# Nanobody substitutions against copper resistance protein C

Copper resistance protein C is a bacterial copper-binding protein, here from Pseudomonadota. The site spanned a strand surface and neighbouring loops, mixing nonpolar and charged side chains.

Target sequence: MKKTAISRGVLALIATGTMVFSQLALAHAHLASSVPAANAAVTPAPQHITLSFTEDVEAAFSGVDVMNAQHKAVGEKARLDGKQHDRLRVDFAQPLTQGAYQVNWHVLSVDGHKTHGSYTFTVK

Starting binder, a 119-residue nanobody (VHH): QVKLEESGGGLVQAGRSLRLSCAASEHFSSLEAMGWFRQAPGKERESVAVIILSDGSTSYADSVKGRFTISRDNAKKTLYLQMNSLKPEDTAVYYCAAVSKRNRALLSWGQGTQVTVSS

A model of the two together, with the target as the first chain:
């Protein structure tokens, strides 16, 4: 009885907390995933990256800046990845060299709220 | 930073039309995009219509396609939203937004104009 009662109490609190966080997350766009993934080391060098958000974004009011290890901006203006309004794509006009890349993003969600963040990936 | 001022809101009967205006303090050549957003009572703000100022391309929320038209007058530095066949669910505060061409993180909002559609 003692272990079972504690486990039920913990599970109930976790479930309640999860519901609260889920409601807050649905209010604003946050980065859900990317290709390459955050902190990934990839080969070969990608010709583009994609960023997927937790809700639709307004690409015209949003941006993605990719910086190489020398803090030089690379990549073209971000745009919607096809017809998916929750996904942004950055194409690279020239092949990426080996090294670390910082991706800085800022988006305006269709709910009218701005969010921002950053992550890195590495080209081996 | 661009200043935006909306006007043209009011009370209107369902099925009628209304045109909103948004006056900008800067020429549109300094802006990348403009748009209209709305917030109905008890709901989150939502995108209504967006125009990319460099090429004139537009996009609309599904709920307003075929009824609403975004347009602009460069000489007057004014953005418009023509709202036809209005429905009670179009009742909201309507906001104008603009983003700078030089820095797309610079987002400006107007104060909003109330639109109320009676049945």
């Amino acid at each position: 009885m003692k272990k079972t009662a504690i486990s039920r109490g913990v599970l109930a609190l976790i479930a309640t907390g999860t519901m609260v966080f889920s409601q807050l997350a649905l209010a604003h766009a946050h980065l859900a995933s990317s290709v390459p993934a955050a902190n990934a080391a990839v080969t070969p060098a990608p010709q583009h990256i994609t960023l997927s958000f937790t809700e639709d974004v307004e690409a015209a009011f949003s941006g993605v800046d990719v910086m190489n290890a020398q803090h030089k901006a690379v990549g073209e203006k971000a745009r919607l990845d096809g017809k998916q309004h929750d996904r942004l794509r950055v194409d690279f006009a020239q092949p990426l060299t080996q090294g670390a890349y910082q991706v800085n993003w800022h988006v305006l969600s269709v709910d009218g709220h701005k969010t921002h963040g950053s992550y890195t990936f590495t080209v081996k | 930073q661009v200043k935006l001022e909306e006007s043209g809101g009011g009370l209107v009967q369902a099925g009628r039309s209304l045109r909103l205006s948004c006056a900008a303090s800067e020429h549109f050549s300094s802006l990348e995009a403009m748009g209209w957003f709305r917030q109905a009572p008890g709901k989150e703000r939502e995108s209504v219509a967006v125009i990319i100022l460099s090429d004139g391309s537009t996009s609309y929320a599904d709920s307003v396609k075929g009824r609403f038209t975004i347009s602009r007058d460069n000489a007057k530095k004014t953005l418009y939203l023509q709202m036809n066949s209005l429905k009670p669910e179009d009742t909201a505060v309507y906001y104008c937004a603009a983003v700078s061409k030089r820095n797309r993180a610079l987002l400006s909002w107007g104060q909003g104009t109330q639109v109320t559609v009676s049945s």

Numbering runs sequentially along each chain and follows no antibody scheme. All structures and binding effects were computed from models of the complex, and none was measured. Each round modified the running best, initially the starting design, and was compared with it.

## Round 1: R to E at position 104

The binder's R104, in CDR3, hydrogen-bonded to the backbone of target A59 and S62, close to the like-charged target K77. With glutamate, the modelled interaction got much weaker, and the substitution was dropped. No reliable pose emerged. Glutamate cannot donate hydrogen bonds as arginine does, which may have outweighed any attraction to K77.

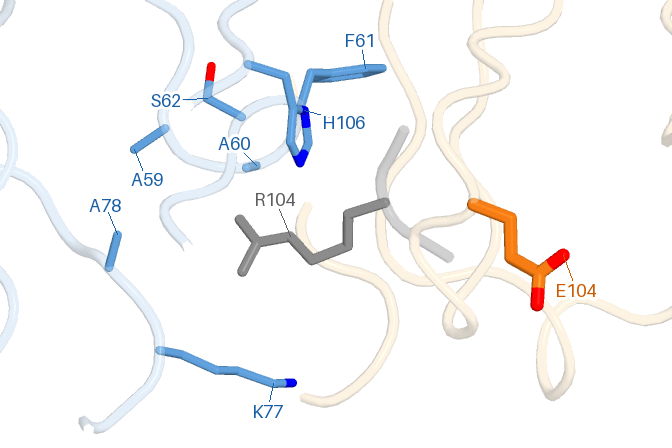
R to E at position 104, laid onto the earlier pose near target A59, S62 and K77, with the old side chain gray, the new one orange and target residues blue. In every panel, a dashed line is a polar contact in that particular model; the text follows the consensus of the predictions, so the two can differ.

## Round 2: A to G at position 105 and L to G at position 107

In CDR3, A105 touched target H106 and made a backbone hydrogen bond to K114, while L107 lay against target F61, L108 and K114. The double variant was expected to be a far weaker binder and was discarded. Its placement was uncertain. Lost nonpolar surface and a floppier loop were plausible causes, though neither substitution was tested alone.

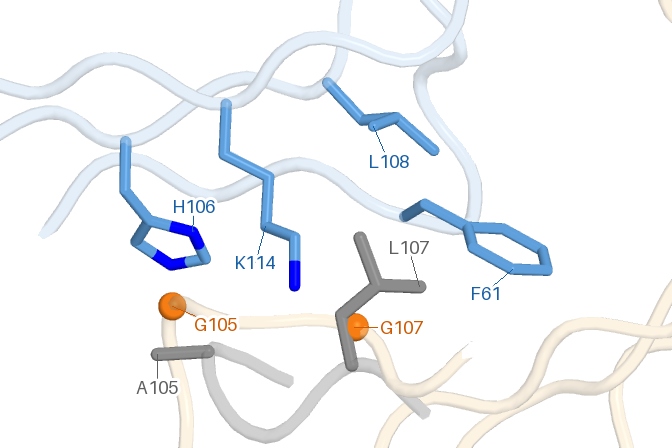
A to G at position 105 and L to G at position 107, near target F61, H106, L108 and K114.

## Round 3: E to Y at position 32 and R to P at position 104

E32, in CDR1, formed a salt bridge with target K77, and R104 bonded to the target backbone at A59 and S62. Replacing both weakened the modelled interaction, so the starting design stayed. The variant could not be docked with confidence. Neither new side chain could reproduce the old interactions, but their separate effects were unknown.

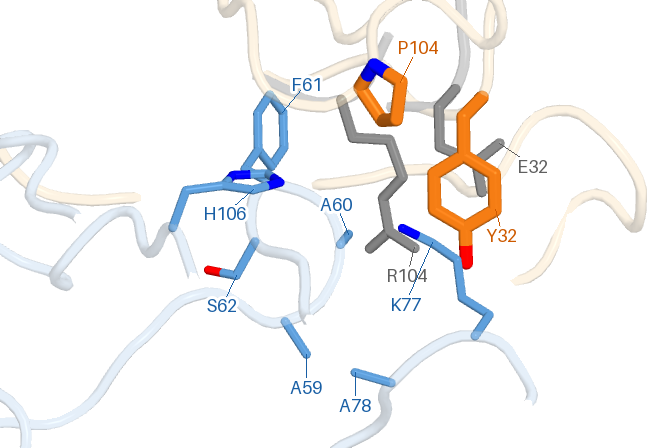
E to Y at position 32 and R to P at position 104, near target A59, S62 and K77.

## Round 4: A to F at position 33

A33, in CDR1, sat against target A60 and F61. Phenylalanine gave a much weaker predicted binder and was not kept. The model settled on no dependable pose, perhaps because the ring could not fit where a methyl group had.

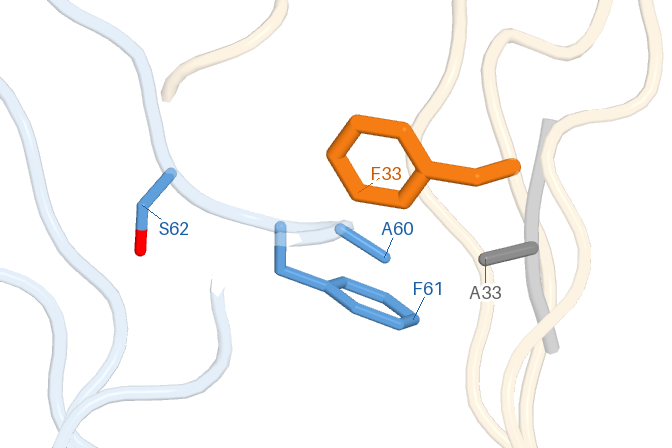
A to F at position 33, beside target A60, F61 and S62.

## Round 5: A to N at position 33

Asparagine was next to replace the alanine touching target A60 and F61. The modelled interaction got weaker, and A33 remained. The pose was again unresolved. Both replacements were larger than alanine, suggesting limited room, and a polar amide probably suited this nonpolar patch poorly.

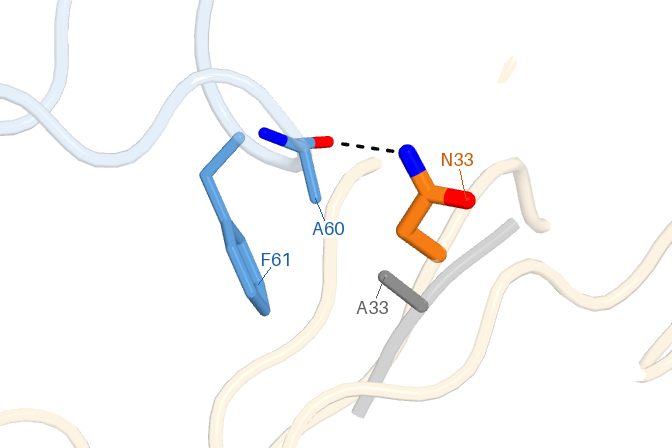
A to N at position 33, beside target A60 and F61.

## Round 6: R to K at position 104

This substitution preserved the positive charge of R104, whose partners were the backbone of target A59 and S62. The variant was expected to bind more weakly and was set aside. No trustworthy pose was found. In this arrangement, arginine's broad hydrogen-bonding group seemingly offered something that charge alone did not.

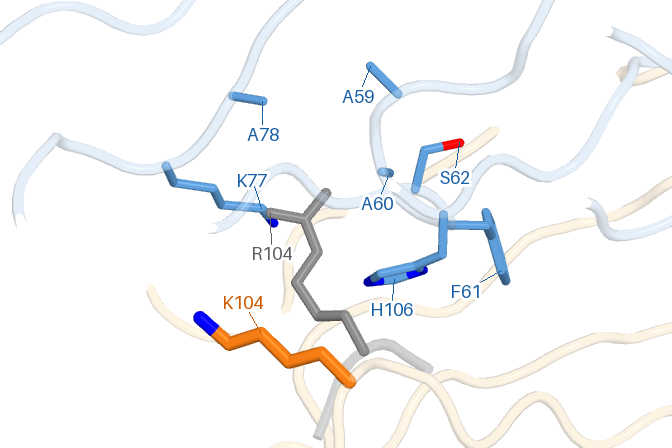
R to K at position 104, near target A59, S62 and K77.

## Round 7: E to K at position 32

Lysine reversed the charge of the binder residue paired with target K77. Predicted binding was essentially unchanged, and the running best kept E32. The nanobody adopted a different pose, with K32 forming a salt bridge to target E58, hydrogen-bonding to the V110 backbone and touching V110 and G112. The tie therefore said little about the value of the original salt bridge.

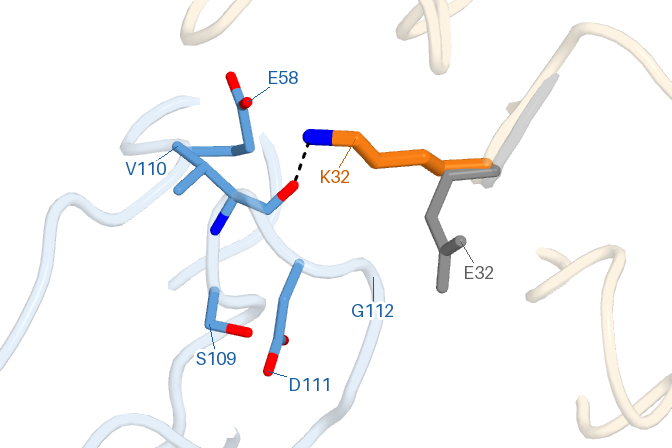
E to K at position 32, with the old binder laid onto the new pose near target E58, V110 and G112.

## Round 8: A to L at position 98

A98, in CDR3, only grazed target F61. Leucine made for a weaker expected binder and was rejected. Its pose was uncertain, and such a marginal original contact did not explain the loss.

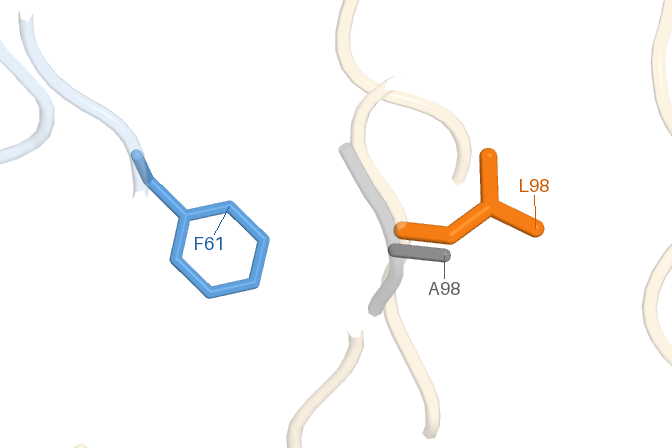
A to L at position 98, near target F61.

## Round 9: L to F at position 107

The binder's L107 nestled among target F61, L108 and K114. The modelled interaction weakened with phenylalanine, so leucine stayed. No convincing pose resulted. A flat, rigid ring may have fitted this space less well than a branched chain.

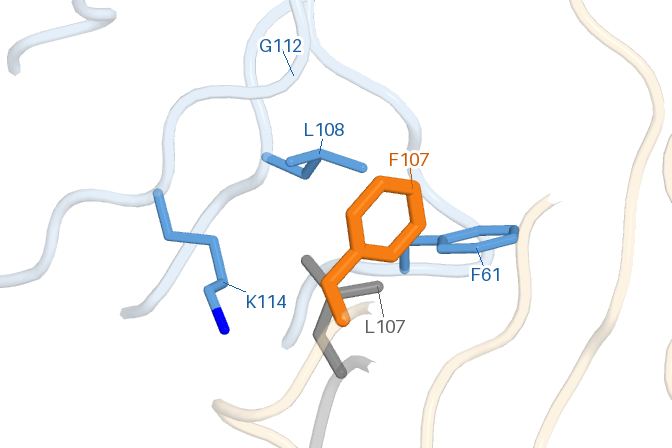
L to F at position 107, among target F61, L108, G112 and K114.

## Round 10: I to G at position 52 and V to M at position 99

I52, in CDR2, contacted target A60, and V99, in CDR3, contacted target F61. Together the substitutions gave a stronger predicted binder, which became the running best.

G52 scarcely reached A60, while M99 touched both F61 and H106. Elsewhere, binder V50 gained contact with target E58, and binder A97 drew away from F61. R104 left target S62 and the like-charged K77, gaining a salt bridge to D65 and a hydrogen bond from its own backbone to H106. Methionine's reach and the room freed by glycine may both have helped the interface resettle, but their contributions were not separated.

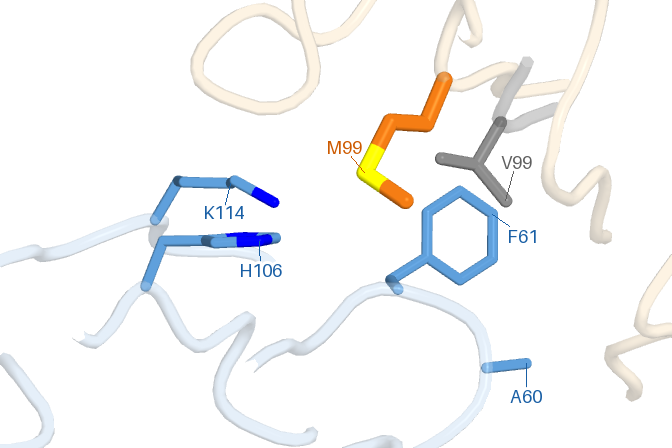
V to M at position 99, near target A60, F61, H106 and K114.

## Round 11: M to E at position 99 and R to P at position 104

M99 lay against target F61 and H106. R104 paired with target D65 and used its backbone to bond to H106 and K114. The modelled interaction became far weaker, and both substitutions were dropped.

E99 kept F61 and gained a salt bridge to K114 but lost H106. P104 retained only the backbone bond to K114. Placing a charge against an aromatic ring could have been costly, as could proline's rigidity and missing backbone NH.

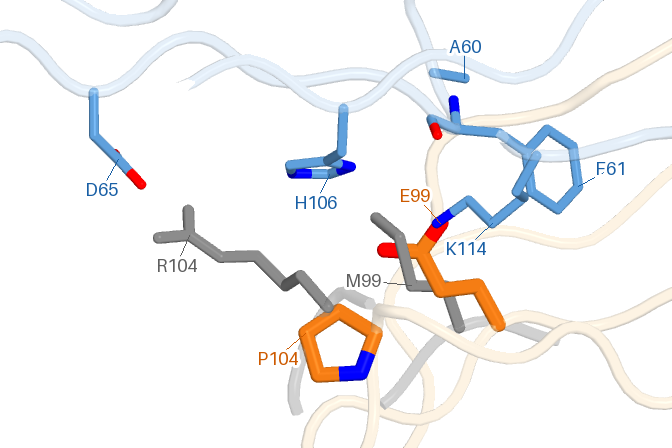
M to E at position 99 and R to P at position 104, near target F61, D65, H106 and K114.

## Round 12: A to I at position 105

By now the binder's A105 made only faint contact with target K114. The isoleucine variant was expected to be a stronger binder and was carried forward. I105 reached target H116, probably adding useful nonpolar contact with a ring that alanine was too short to touch.

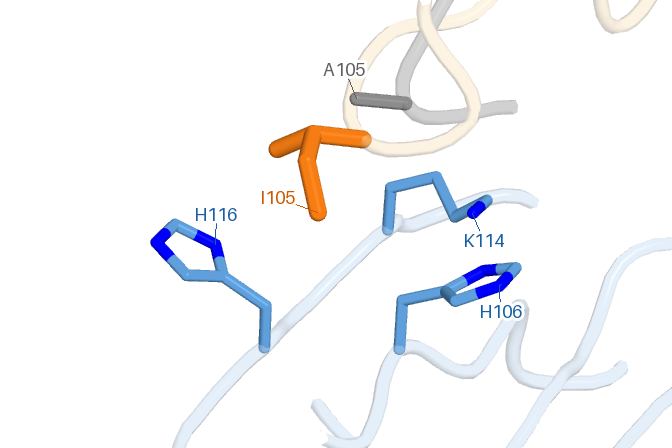
A to I at position 105, near target H106, K114 and H116.

## Round 13: G to I at position 35

G35, in CDR1, just brushed target F61. Isoleucine weakened the modelled interaction and was not adopted. I35 pressed against target E58 and F61, and binder R45 gained a hydrogen bond to the target D111 backbone, but binder S47 lost its packing with E58. The added bulk may have disturbed the fit despite the new contacts.

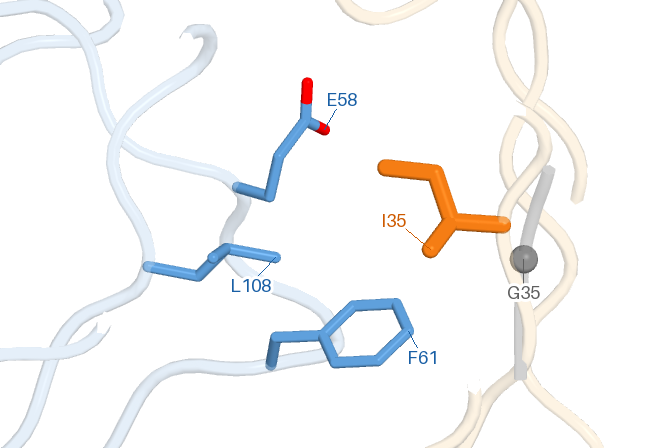
G to I at position 35, near target E58, F61 and L108.

## Round 14: R to K at position 104

R104 now formed a salt bridge with target D65, rested on H106 and made backbone bonds to H106 and K114. With lysine, expected binding stayed about level, and arginine was retained. K104 lost the salt bridge but kept the rest, suggesting that the bridge added little. Unlike in round 6, the remaining contacts were ones either residue could supply.

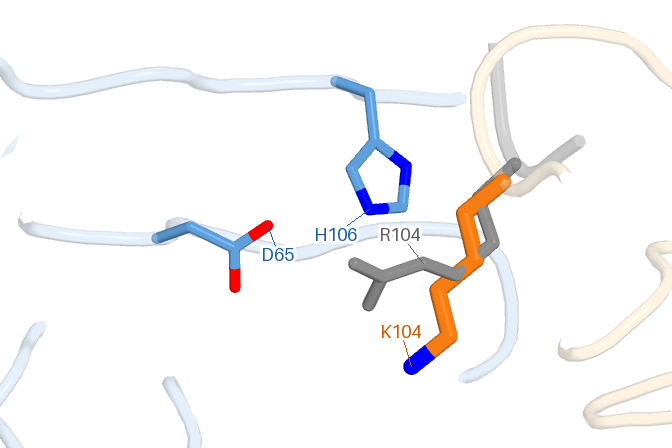
R to K at position 104, near target D65 and H106.

## Round 15: G to E at position 35

Glutamate replaced the glycine at the edge of target F61. This was predicted to be a much weaker binder, so G35 stayed. No reliable pose was obtained. As with isoleucine, crowding was a likely cause, possibly compounded by repulsion from target E58.

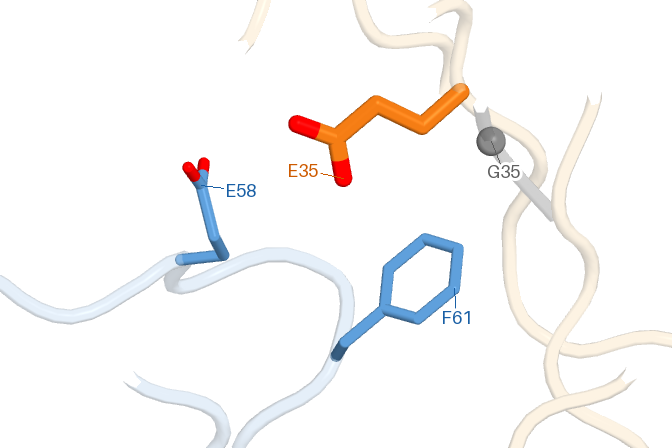
G to E at position 35, near target E58 and F61.

## Round 16: A to V at position 97

A97, in CDR3, had only a glancing contact with target F61. The modelled interaction got stronger with valine, and the variant became the running best. V97 sat against F61, its extra methyl groups apparently filling a small gap beside the ring.

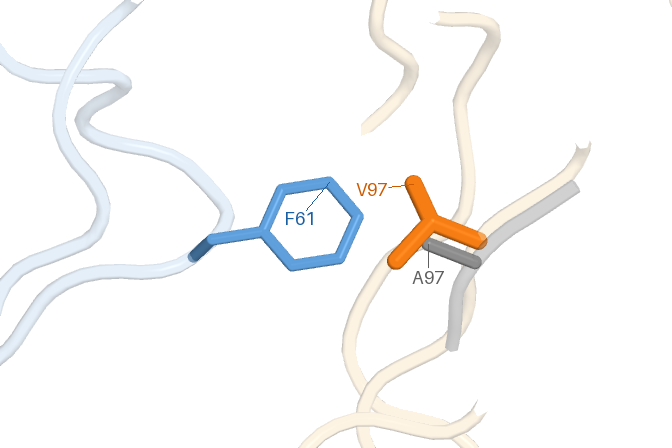
A to V at position 97, beside target F61.

## The final design

The best design overall carried I to G at position 52, A to V at position 97, V to M at position 99 and A to I at position 105. It was expected to be a far stronger binder than the start, and its interface was predicted with confidence.

Final sequence: QVKLEESGGGLVQAGRSLRLSCAASEHFSSLEAMGWFRQAPGKERESVAVIGLSDGSTSYADSVKGRFTISRDNAKKTLYLQMNSLKPEDTAVYYCVAMSKRNRILLSWGQGTQVTVSS

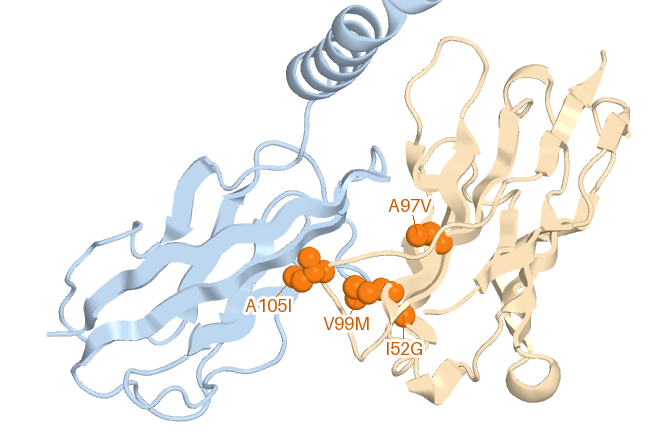
The final complex, with the target pale blue, the binder pale orange and side chains that differ from the start as orange spheres.

## What the predictions favored

The predictions favored a closely fitted nonpolar surround for target F61, supplied by binder A33, V50, V97, M99 and L107. They also favored covering target H106 and H116, with M99 on the former and I105 on both. Position 104 accepted arginine or lysine in the later pose, with its backbone bonding to target H106 and K114. G52 was favored only as tested, alongside M99.

Binder E32 kept its salt bridge to target K77. Framework residues F37, R45, S47 and W109 covered the target stretch from L108 to G112, with S47 also bonding to E58, though these were never varied.

The models disfavored larger side chains at binder positions 33, 35 and 98, phenylalanine at 107, and glycines at 105 and 107 together. Every variant with glutamate or proline at 104 also fared worse, although proline was never tested alone. Added bulk was favored where an aliphatic side chain seemed to fill open space beside a target ring.